# Designing a Minibinder against a DUF5053 Domain-Containing Protein

The target was a DUF5053 domain-containing protein from Bacteroidaceae; the sequence used may be a single domain of it.

Target sequence: MKLEVKELIDLYVANIPNTKTEEGRKESDRLLAEAMALTITPEEKKEAGAYMREAMRNRNKKRTDVDTRTMLDEIKSAVSMAYIAENYFGKGRAWMNQRINNTVVNGKPTAFTNEELKILADSLGDIGNRLIALSRSIHRSL

Starting binder sequence: VSESKIKQLRRVLEFFFGDDEELVEEIIDELKKGKKEGKEFIKENTEDPEFAEIVIEFIDEVLD

Backbone model:
């Protein structure tokens, strides 16, 4: 399978959350159309399909091996987990706490998926950038 | 279901099912009747239950 096709499928999977807008849907269509244009032989199509299926499986994989409770403990007094849940995930505090603590719900352990860990990491980066910008703004006001 | 979402689903289903264009069109036709109808059709007309669940999870993601 061509490296370009792998990259296009990876970009498609990364763009799935943006498909709630027309712009995001157009980008998804573009990525798939390019990947299809580069997959000509039946063997290439089968291989690309298998990669797409594995990429989706990995995206939804629950990461019980990642200790988010310990990682987030350093910042919980400074950054609201409820704020992150509401503003970046569209979820409530309970949903967030379950995944941070790997709470068992309906007999199954909860955890962030790979996609959700990416959102969590990006949210912390965004908040950090806002904090830096504010610090600089206050200094300029002195 | 919007035409933009149907177009996106069709392209991805073509990846999942390769050269079985008739199956893809049947899936799309059932999805136009309703999400439940489409999912049941996929379960009944794919041989691999694990693969069927992956396709169904994807459809849920796109339509929601």
């Amino acid at each position: 399978m061509k490296l370009e096709v792998k990259e296009l499928i990876d970009l498609y999977v990364a763009n799935i959350p943006n498909t709630k807008t027309e712009e995001g849907r157009k980008e998804s269509d573009r990525l798939l159309a390019e990947a299809m244009a580069l997959t000509i032989t039946p063997e290439e199509k089968k291989e690309a399909g298998a990669y797409m299926r594995e990429a989706m499986r990995n995206r939804n994989k629950k990461r019980t091996d990642v200790d988010t409770r310990t990682m987030l403990d350093e910042i919980k007094s400074a950054v609201s987990m409820a704020y992150i849940a509401e503003n970046y995930f569209g979820k409530g505090r309970a949903w967030m706490n379950q995944r941070i603590n790997n709470t068992v719900v309906n007999g199954k352990p909860t955890a962030f998926t790979n996609e959700e860990l990416k959102i969590l990491a990006d949210s912390l980066g965004d908040i950090g950038n806002r904090l830096i910008a504010l610090s600089r703004s206050i200094h300029r006001s002195l | 279901v919007s035409e933009s979402k149907i177009k996106q689903l069709r392209r991805v289903l073509e990846f999942f099912f390769g050269d079985d264009e008739e199956l893809v069109e049947e899936i799309i036709d059932e999805l136009k009747k309703g999400k439940k109808e489409g999912k049941e059709f996929i379960k009944e007309n794919t041989e691999d239950p694990e693969f069927a669940e992956i396709v169904i999870e994807f459809i849920d993601e796109v339509l929601d």

Every structure and every binding outcome described here was computed, not measured at the bench.

## The first helix

Round 1 combined K7I and V12R, both in the binder's helix 1. Where the two mutations were made together, this binder's affinity was predicted to be preserved, and the reference stayed as it was. Neither the starting design nor the variant settled into a reliable modelled position on the target. The contacts of Lys7, Val12 and their replacements therefore could not be read with any trust, and the result remains unexplained.

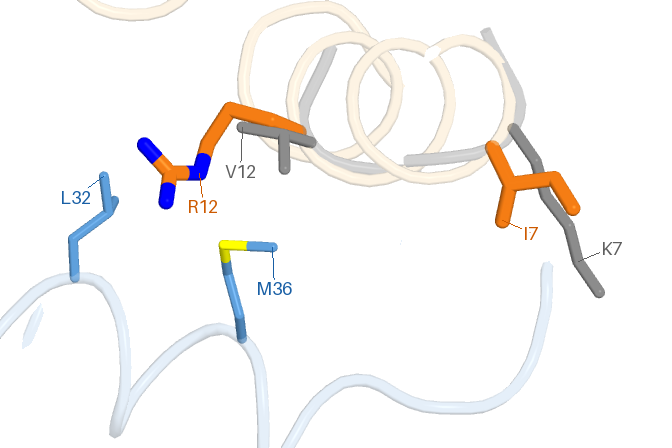
K7I and V12R on helix 1, with the old binder laid onto the new pose: old side chains in gray, new ones in orange, and the target's Leu32 and Met36 in blue. Only one of the repeated predictions is pictured each time, with dashes for its possible hydrogen bonds; the description keeps to bonds found in a majority of the models.

Round 2 made F16L, also in helix 1. With this mutation introduced into the binder, binding to the target was predicted to improve, and F16L was carried into the reference. The contacts of the original Phe16 could not be judged, because the earlier model had no dependable placement. Leu16 lay against the target's Met52, Arg53 and Met56, and its backbone formed a hydrogen bond to Arg53. A medium-sized aliphatic side chain probably suits the two methionines, though the comparison with Phe16 rests on the outcome alone.

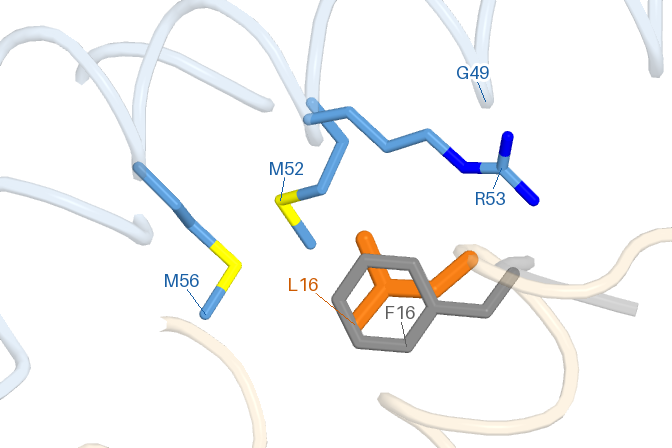
F16L on helix 1, with the target's Gly49, Met52, Arg53 and Met56.

Round 3 made E14L, two positions before Leu16. The computed annotation for E14L was affinity-neutral, and the reference was unchanged. Glu14 had only grazed the target's Met36, and Leu14 did no more. Elsewhere in the model, the binder's Asp19 gained a salt bridge with the target's Lys45, with no predicted benefit overall. Position 14 probably sat too near the margin for a change from charged to greasy to matter much.

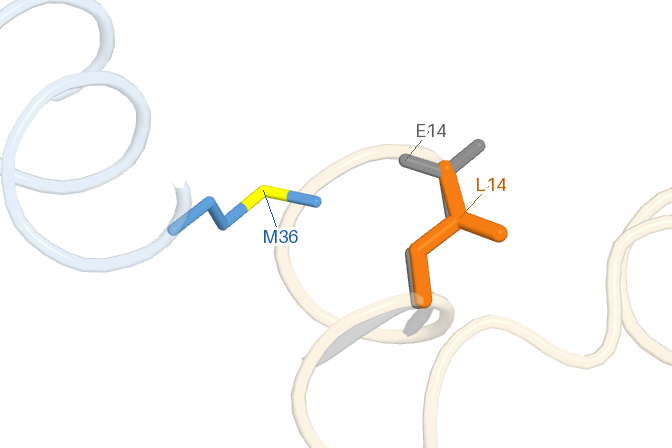
E14L on helix 1, with the target's Met36.

Round 4 made Q8I, one helical turn before Val12. When Q8I was introduced into the reference, predicted binding to the target improved by a large margin, and the mutation was kept. Gln8 had rested against the target's Thr19. Ile8 instead reached Tyr12, Ser28, Asp29 and Leu32. Nearby, the binder's Ser4 gained a hydrogen bond to Glu22 and contact with Arg25, while Lys5 came close to Arg25 despite their like charges. Phe15 lost its contact with the target's Ile9. The likeliest reason for the gain is that a hydrophobic side chain suits Tyr12 and Leu32 better than a polar amide does.

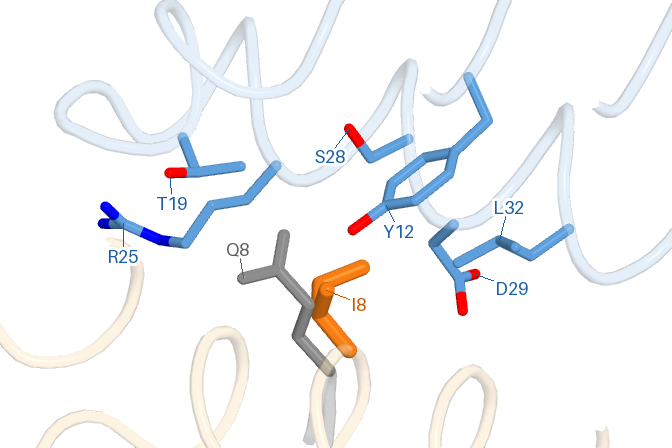
Q8I on helix 1, with the target's Tyr12, Thr19, Arg25, Ser28, Asp29 and Leu32.

## The third helix and the two ends of the first

Round 5 made E40R in helix 3. The predicted effect of E40R on binding was neutral, and the reference stayed in place. Neither Glu40 nor Arg40 held any steady contact with the target. Even a full reversal of charge probably went unnoticed because this position lay away from the interface.

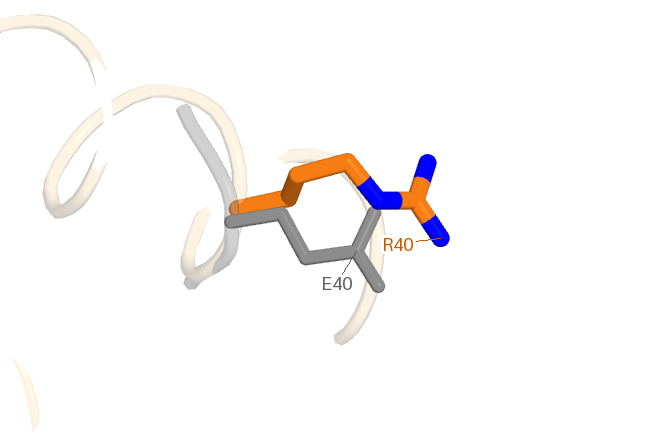
E40R on helix 3, where no target residue is close enough to be drawn.

Round 6 made S4M, near the start of helix 1. The S4M variant's affinity for the target was predicted to be maintained, so the reference kept its serine. Ser4 had hydrogen bonds to the target's Glu22 and Arg25 and also lay against Arg25. Met4 gave up those hydrogen bonds but rested against both Arg25 and Asp29. Ile8 shifted as well, gaining Arg25 and losing Leu32. The broader contact of the larger side chain may have made up for the lost hydrogen bonds.

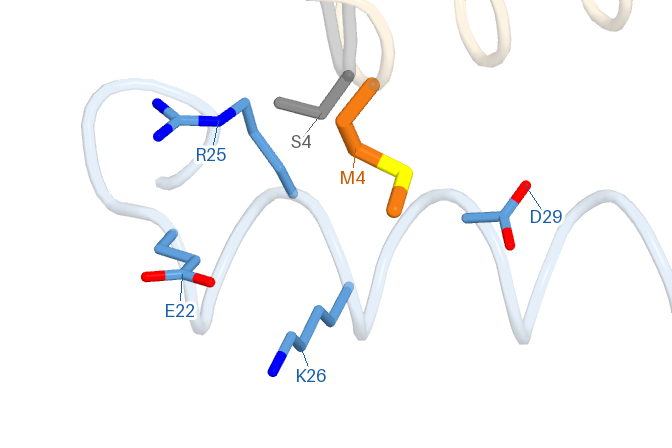
S4M on helix 1, with the target's Glu22, Arg25, Lys26 and Asp29.

Round 7 combined F15R and L16P, neighbors toward the end of helix 1. Where both were made, this binder's predicted affinity slipped severely, and the reference was retained. Phe15 had been surrounded by the target's Leu32, Ala35, Met36, Ala48 and Met52, while Leu16 had covered Met52, Arg53 and Met56. With Arg15 and Pro16, the model no longer placed the binder dependably. A charged side chain in a largely hydrophobic site and a helix-disrupting proline are both plausible causes, but the pair was never separated.

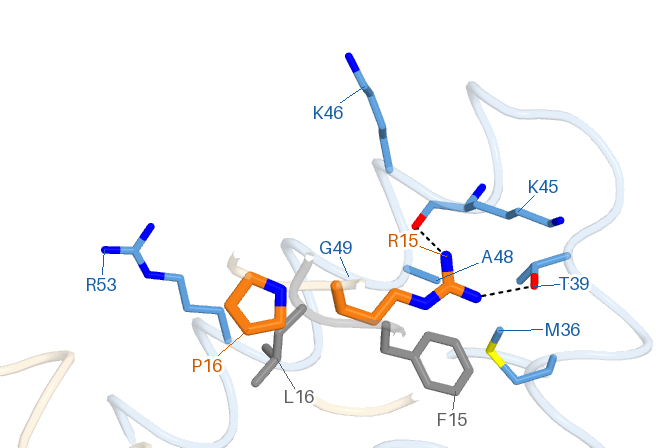
F15R and L16P on helix 1, with the target's Met36, Thr39, Lys45, Lys46, Ala48, Gly49 and Arg53.

## The fourth helix, Ser4 and the first loop

Round 8 made E61D in helix 4. With E61D introduced into the binder, binding to the target was predicted to weaken, and Glu61 stayed in the reference. Glu61 had combined contact with the target's Ile16 and a salt bridge to Arg59. Asp61 kept the salt bridge but lost Ile16. Phe58 also lost Tyr12 and Ile16, and Leu16 lost Met56. Aspartate is one carbon shorter, which may be why it could not serve both neighbors.

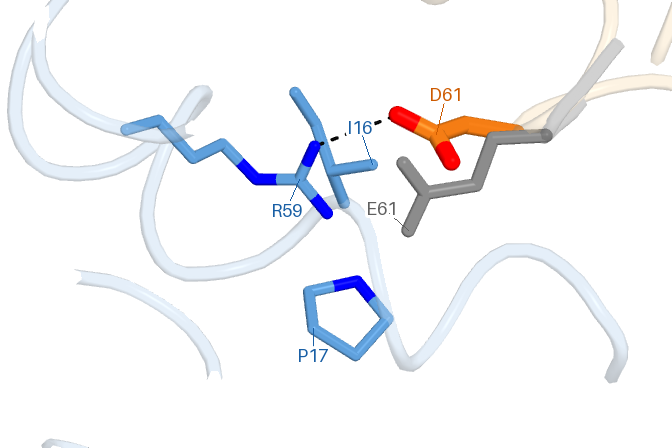
E61D on helix 4, with the target's Ile16, Pro17 and Arg59.

Round 9 returned to helix 1 with S4A. The computed annotation for S4A was affinity-reducing, and the reference kept Ser4. The serine's hydrogen bonds to the target's Glu22 and Arg25 disappeared, leaving Ala4 with only a light touch on Arg25. Lys5 also moved away from Arg25, and Ile8 exchanged Asp29 for Arg25. Alanine offers neither serine's hydroxyl nor the bulk of the methionine tried earlier, a likely reason for its poorer result.

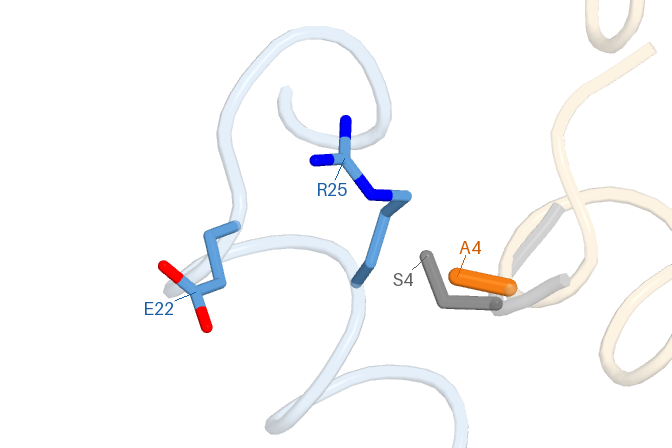
S4A on helix 1, with the target's Glu22 and Arg25.

Round 10 combined D19G, in the loop after helix 1, with F58L in helix 4. When both were introduced into the reference, predicted binding to the target held steady, and neither was adopted. Asp19 had formed a salt bridge with the target's Lys45, which Gly19 could only brush. Phe58 had touched Tyr12, Ile16 and Met56; Leu58 kept the last two. Ile8 lost Tyr12, Asp29 and Leu32 but gained Arg25, Val12 gained Met52, and Leu16 gained a backbone hydrogen bond to Arg53. These gains may have offset the losses, but the round cannot show what either mutation would do alone.

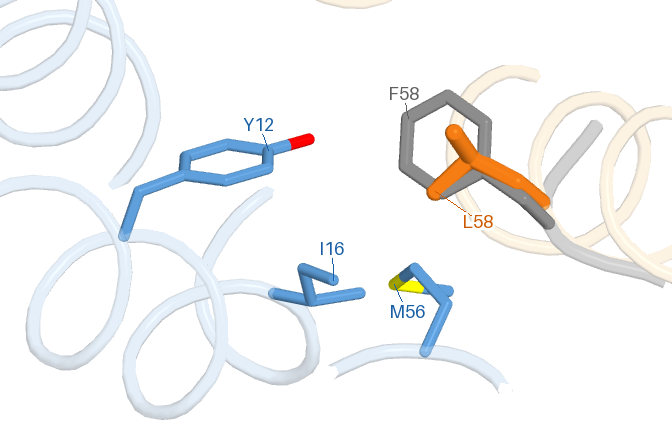
F58L on helix 4, with the target's Tyr12, Ile16 and Met56.

Round 11 made E61K in helix 4. The predicted effect of E61K on binding was strongly detrimental, and Glu61 was retained. The glutamate's contact with the target's Ile16 and its salt bridge to Arg59 were both lost. Lys61 lay against Arg59, with two positive charges close together, although it found a new salt bridge with the target's Glu115. In helix 1, Ile8 lost Tyr12 and Leu32. Charge repulsion at Arg59 probably outweighed the new pairing.

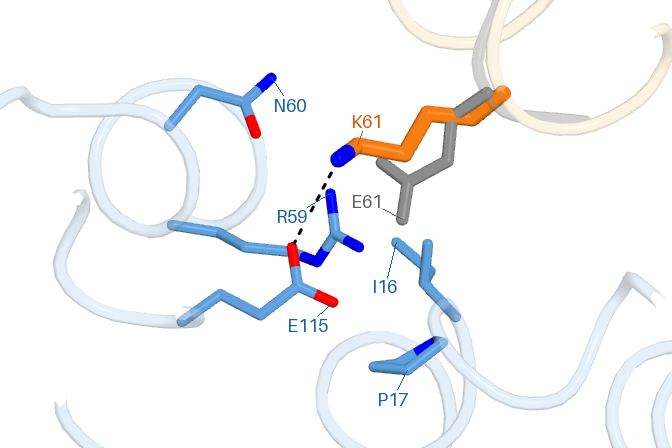
E61K on helix 4, with the target's Ile16, Pro17, Arg59, Asn60 and Glu115.

## Around Arg53, and back to Val12

Round 12 combined S2A, in the loop before helix 1, with F51Y in helix 4. The double variant's affinity for the target was predicted to decrease, so the reference did not change. At the mutated positions the contacts looked alike before and after: residue 2 grazed the target's Arg25, and residue 51 lay against Arg53. Elsewhere, Arg11 and Glu14 lost Met36, and Asp48 lost its salt bridge with Arg53. Nothing at the two sites themselves explains the decline, and it cannot be assigned to either mutation.

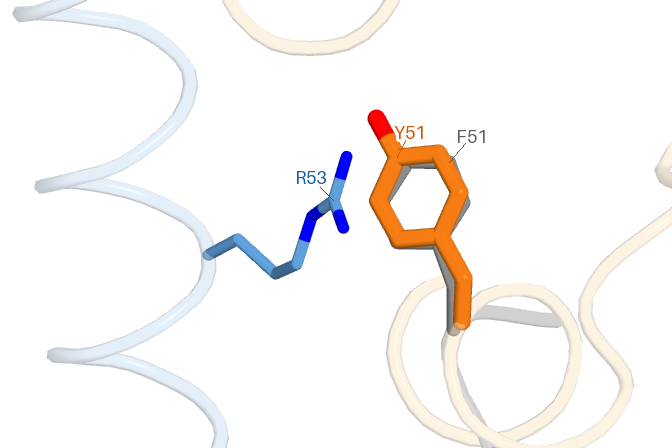
F51Y on helix 4, with the target's Arg53.

Round 13 made V12M in helix 1. Where V12M was made, this binder's predicted affinity slipped by a large margin, and Val12 remained. Val12 had rested firmly against the target's Tyr12 and Leu32, whereas Met12 only skimmed them. Ile8 lost Tyr12, Asp29 and Leu32, keeping company with Arg25 instead. The longer, more flexible methionine was probably a poor fit where compact valine had been accommodated.

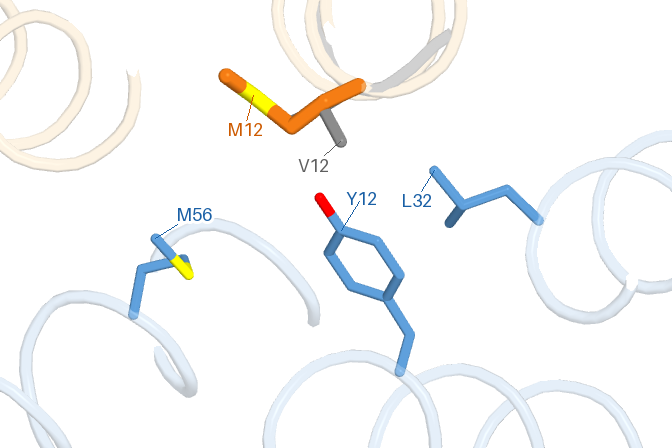
V12M on helix 1, with the target's Tyr12, Leu32 and Met56.

Round 14 made E50I at the start of helix 4. With E50I introduced into the binder, binding to the target was predicted to weaken greatly, and Glu50 was kept. Both Glu50 and Ile50 came only lightly against the target's Arg57, but Phe58 lost Tyr12 and Ile16 in the variant. Removing a negative charge from a region containing Arg53 and Arg57 may have been costly, although the direct contacts alone do not account for so large a drop.

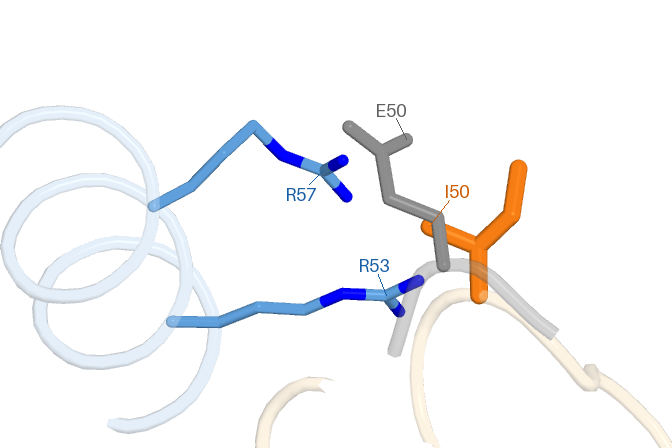
E50I on helix 4, with the target's Arg53 and Arg57.

Round 15 combined E37K in helix 3 with F51L in helix 4. The computed annotation for the pair was affinity-enhancing, and both mutations entered the reference. Residue 37 had no steady contact with the target in either form, and residue 51 lay against Arg53 in both. Elsewhere, Glu50 gained a salt bridge with Arg53, Val62 gained Thr19, and Ile8 traded Asp29 and Leu32 for Arg25. These shifts do not clearly explain the improvement, and the two mutations were not tested apart.

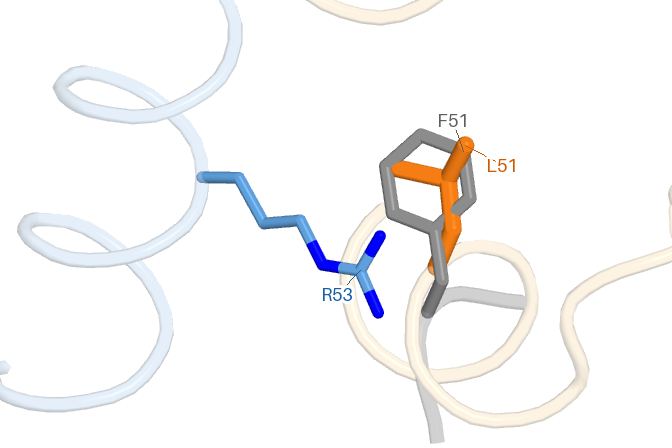
F51L on helix 4, with the target's Arg53.

Round 16 made E50D in helix 4. When E50D was introduced into the reference, predicted binding to the target held steady, and Glu50 was kept. Its salt bridge with Arg53 gave way to light contact between Asp50 and the target's Arg53 and Arg57. Retaining the negative charge may have been enough, even without the salt bridge.

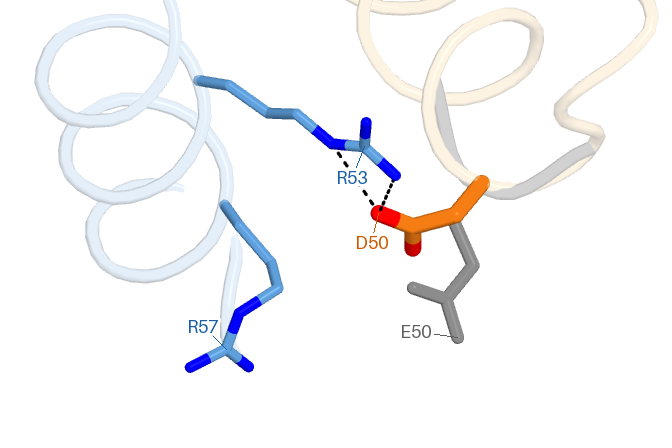
E50D on helix 4, with the target's Arg53 and Arg57.

The best design overall was therefore the one reached in round 15, carrying Q8I, F16L, E37K and F51L. It was predicted to bind far better than the starting design.

Final binder sequence: VSESKIKILRRVLEFLFGDDEELVEEIIDELKKGKKKGKEFIKENTEDPELAEIVIEFIDEVLD

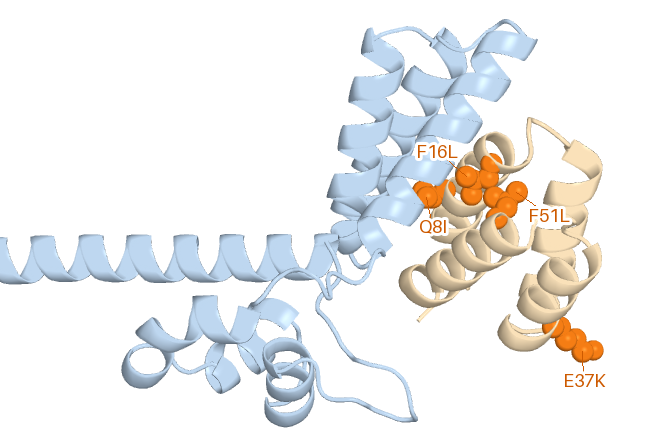
The whole final complex, with the target in pale blue, the binder in pale orange, and the side chains that differ from the start shown as orange spheres.

## What this target wants from a binder

The predictions favor a hydrophobic stripe along helix 1. Position 8 wants an aliphatic side chain such as isoleucine near the target's Tyr12. Position 12 favors compact valine over methionine; the early arginine test, made without a reliable pose, says little. Phe15 fills the site formed by Leu32, Ala35, Met36, Ala48 and Met52, and Leu16 suits Met52 and Met56. Arginine at 15 together with proline at 16 is a combination to avoid, though the share of blame is unknown.

At position 4, serine's hydrogen bonds or methionine's bulk appear acceptable, while alanine supplies too little.

On helix 4, position 61 calls for glutamate, long enough to meet Ile16 and negative enough to pair with Arg59. Aspartate was predicted to be worse and lysine much worse. Position 50 favors an acid near Arg53 and Arg57, but a lasting salt bridge does not seem essential. Phe58 contacts Tyr12, Ile16 and Met56; leucine may be tolerated there, though it was tested only alongside D19G. Leucine at 51 is promising but unproven on its own, since it arrived with E37K.

Positions 14 and 40 appear forgiving, and changes there are unlikely to bring much. The broader lesson is to match greasy side chains to the target's methionine-rich helices, place acids beside its arginines, and check size as carefully as chemistry.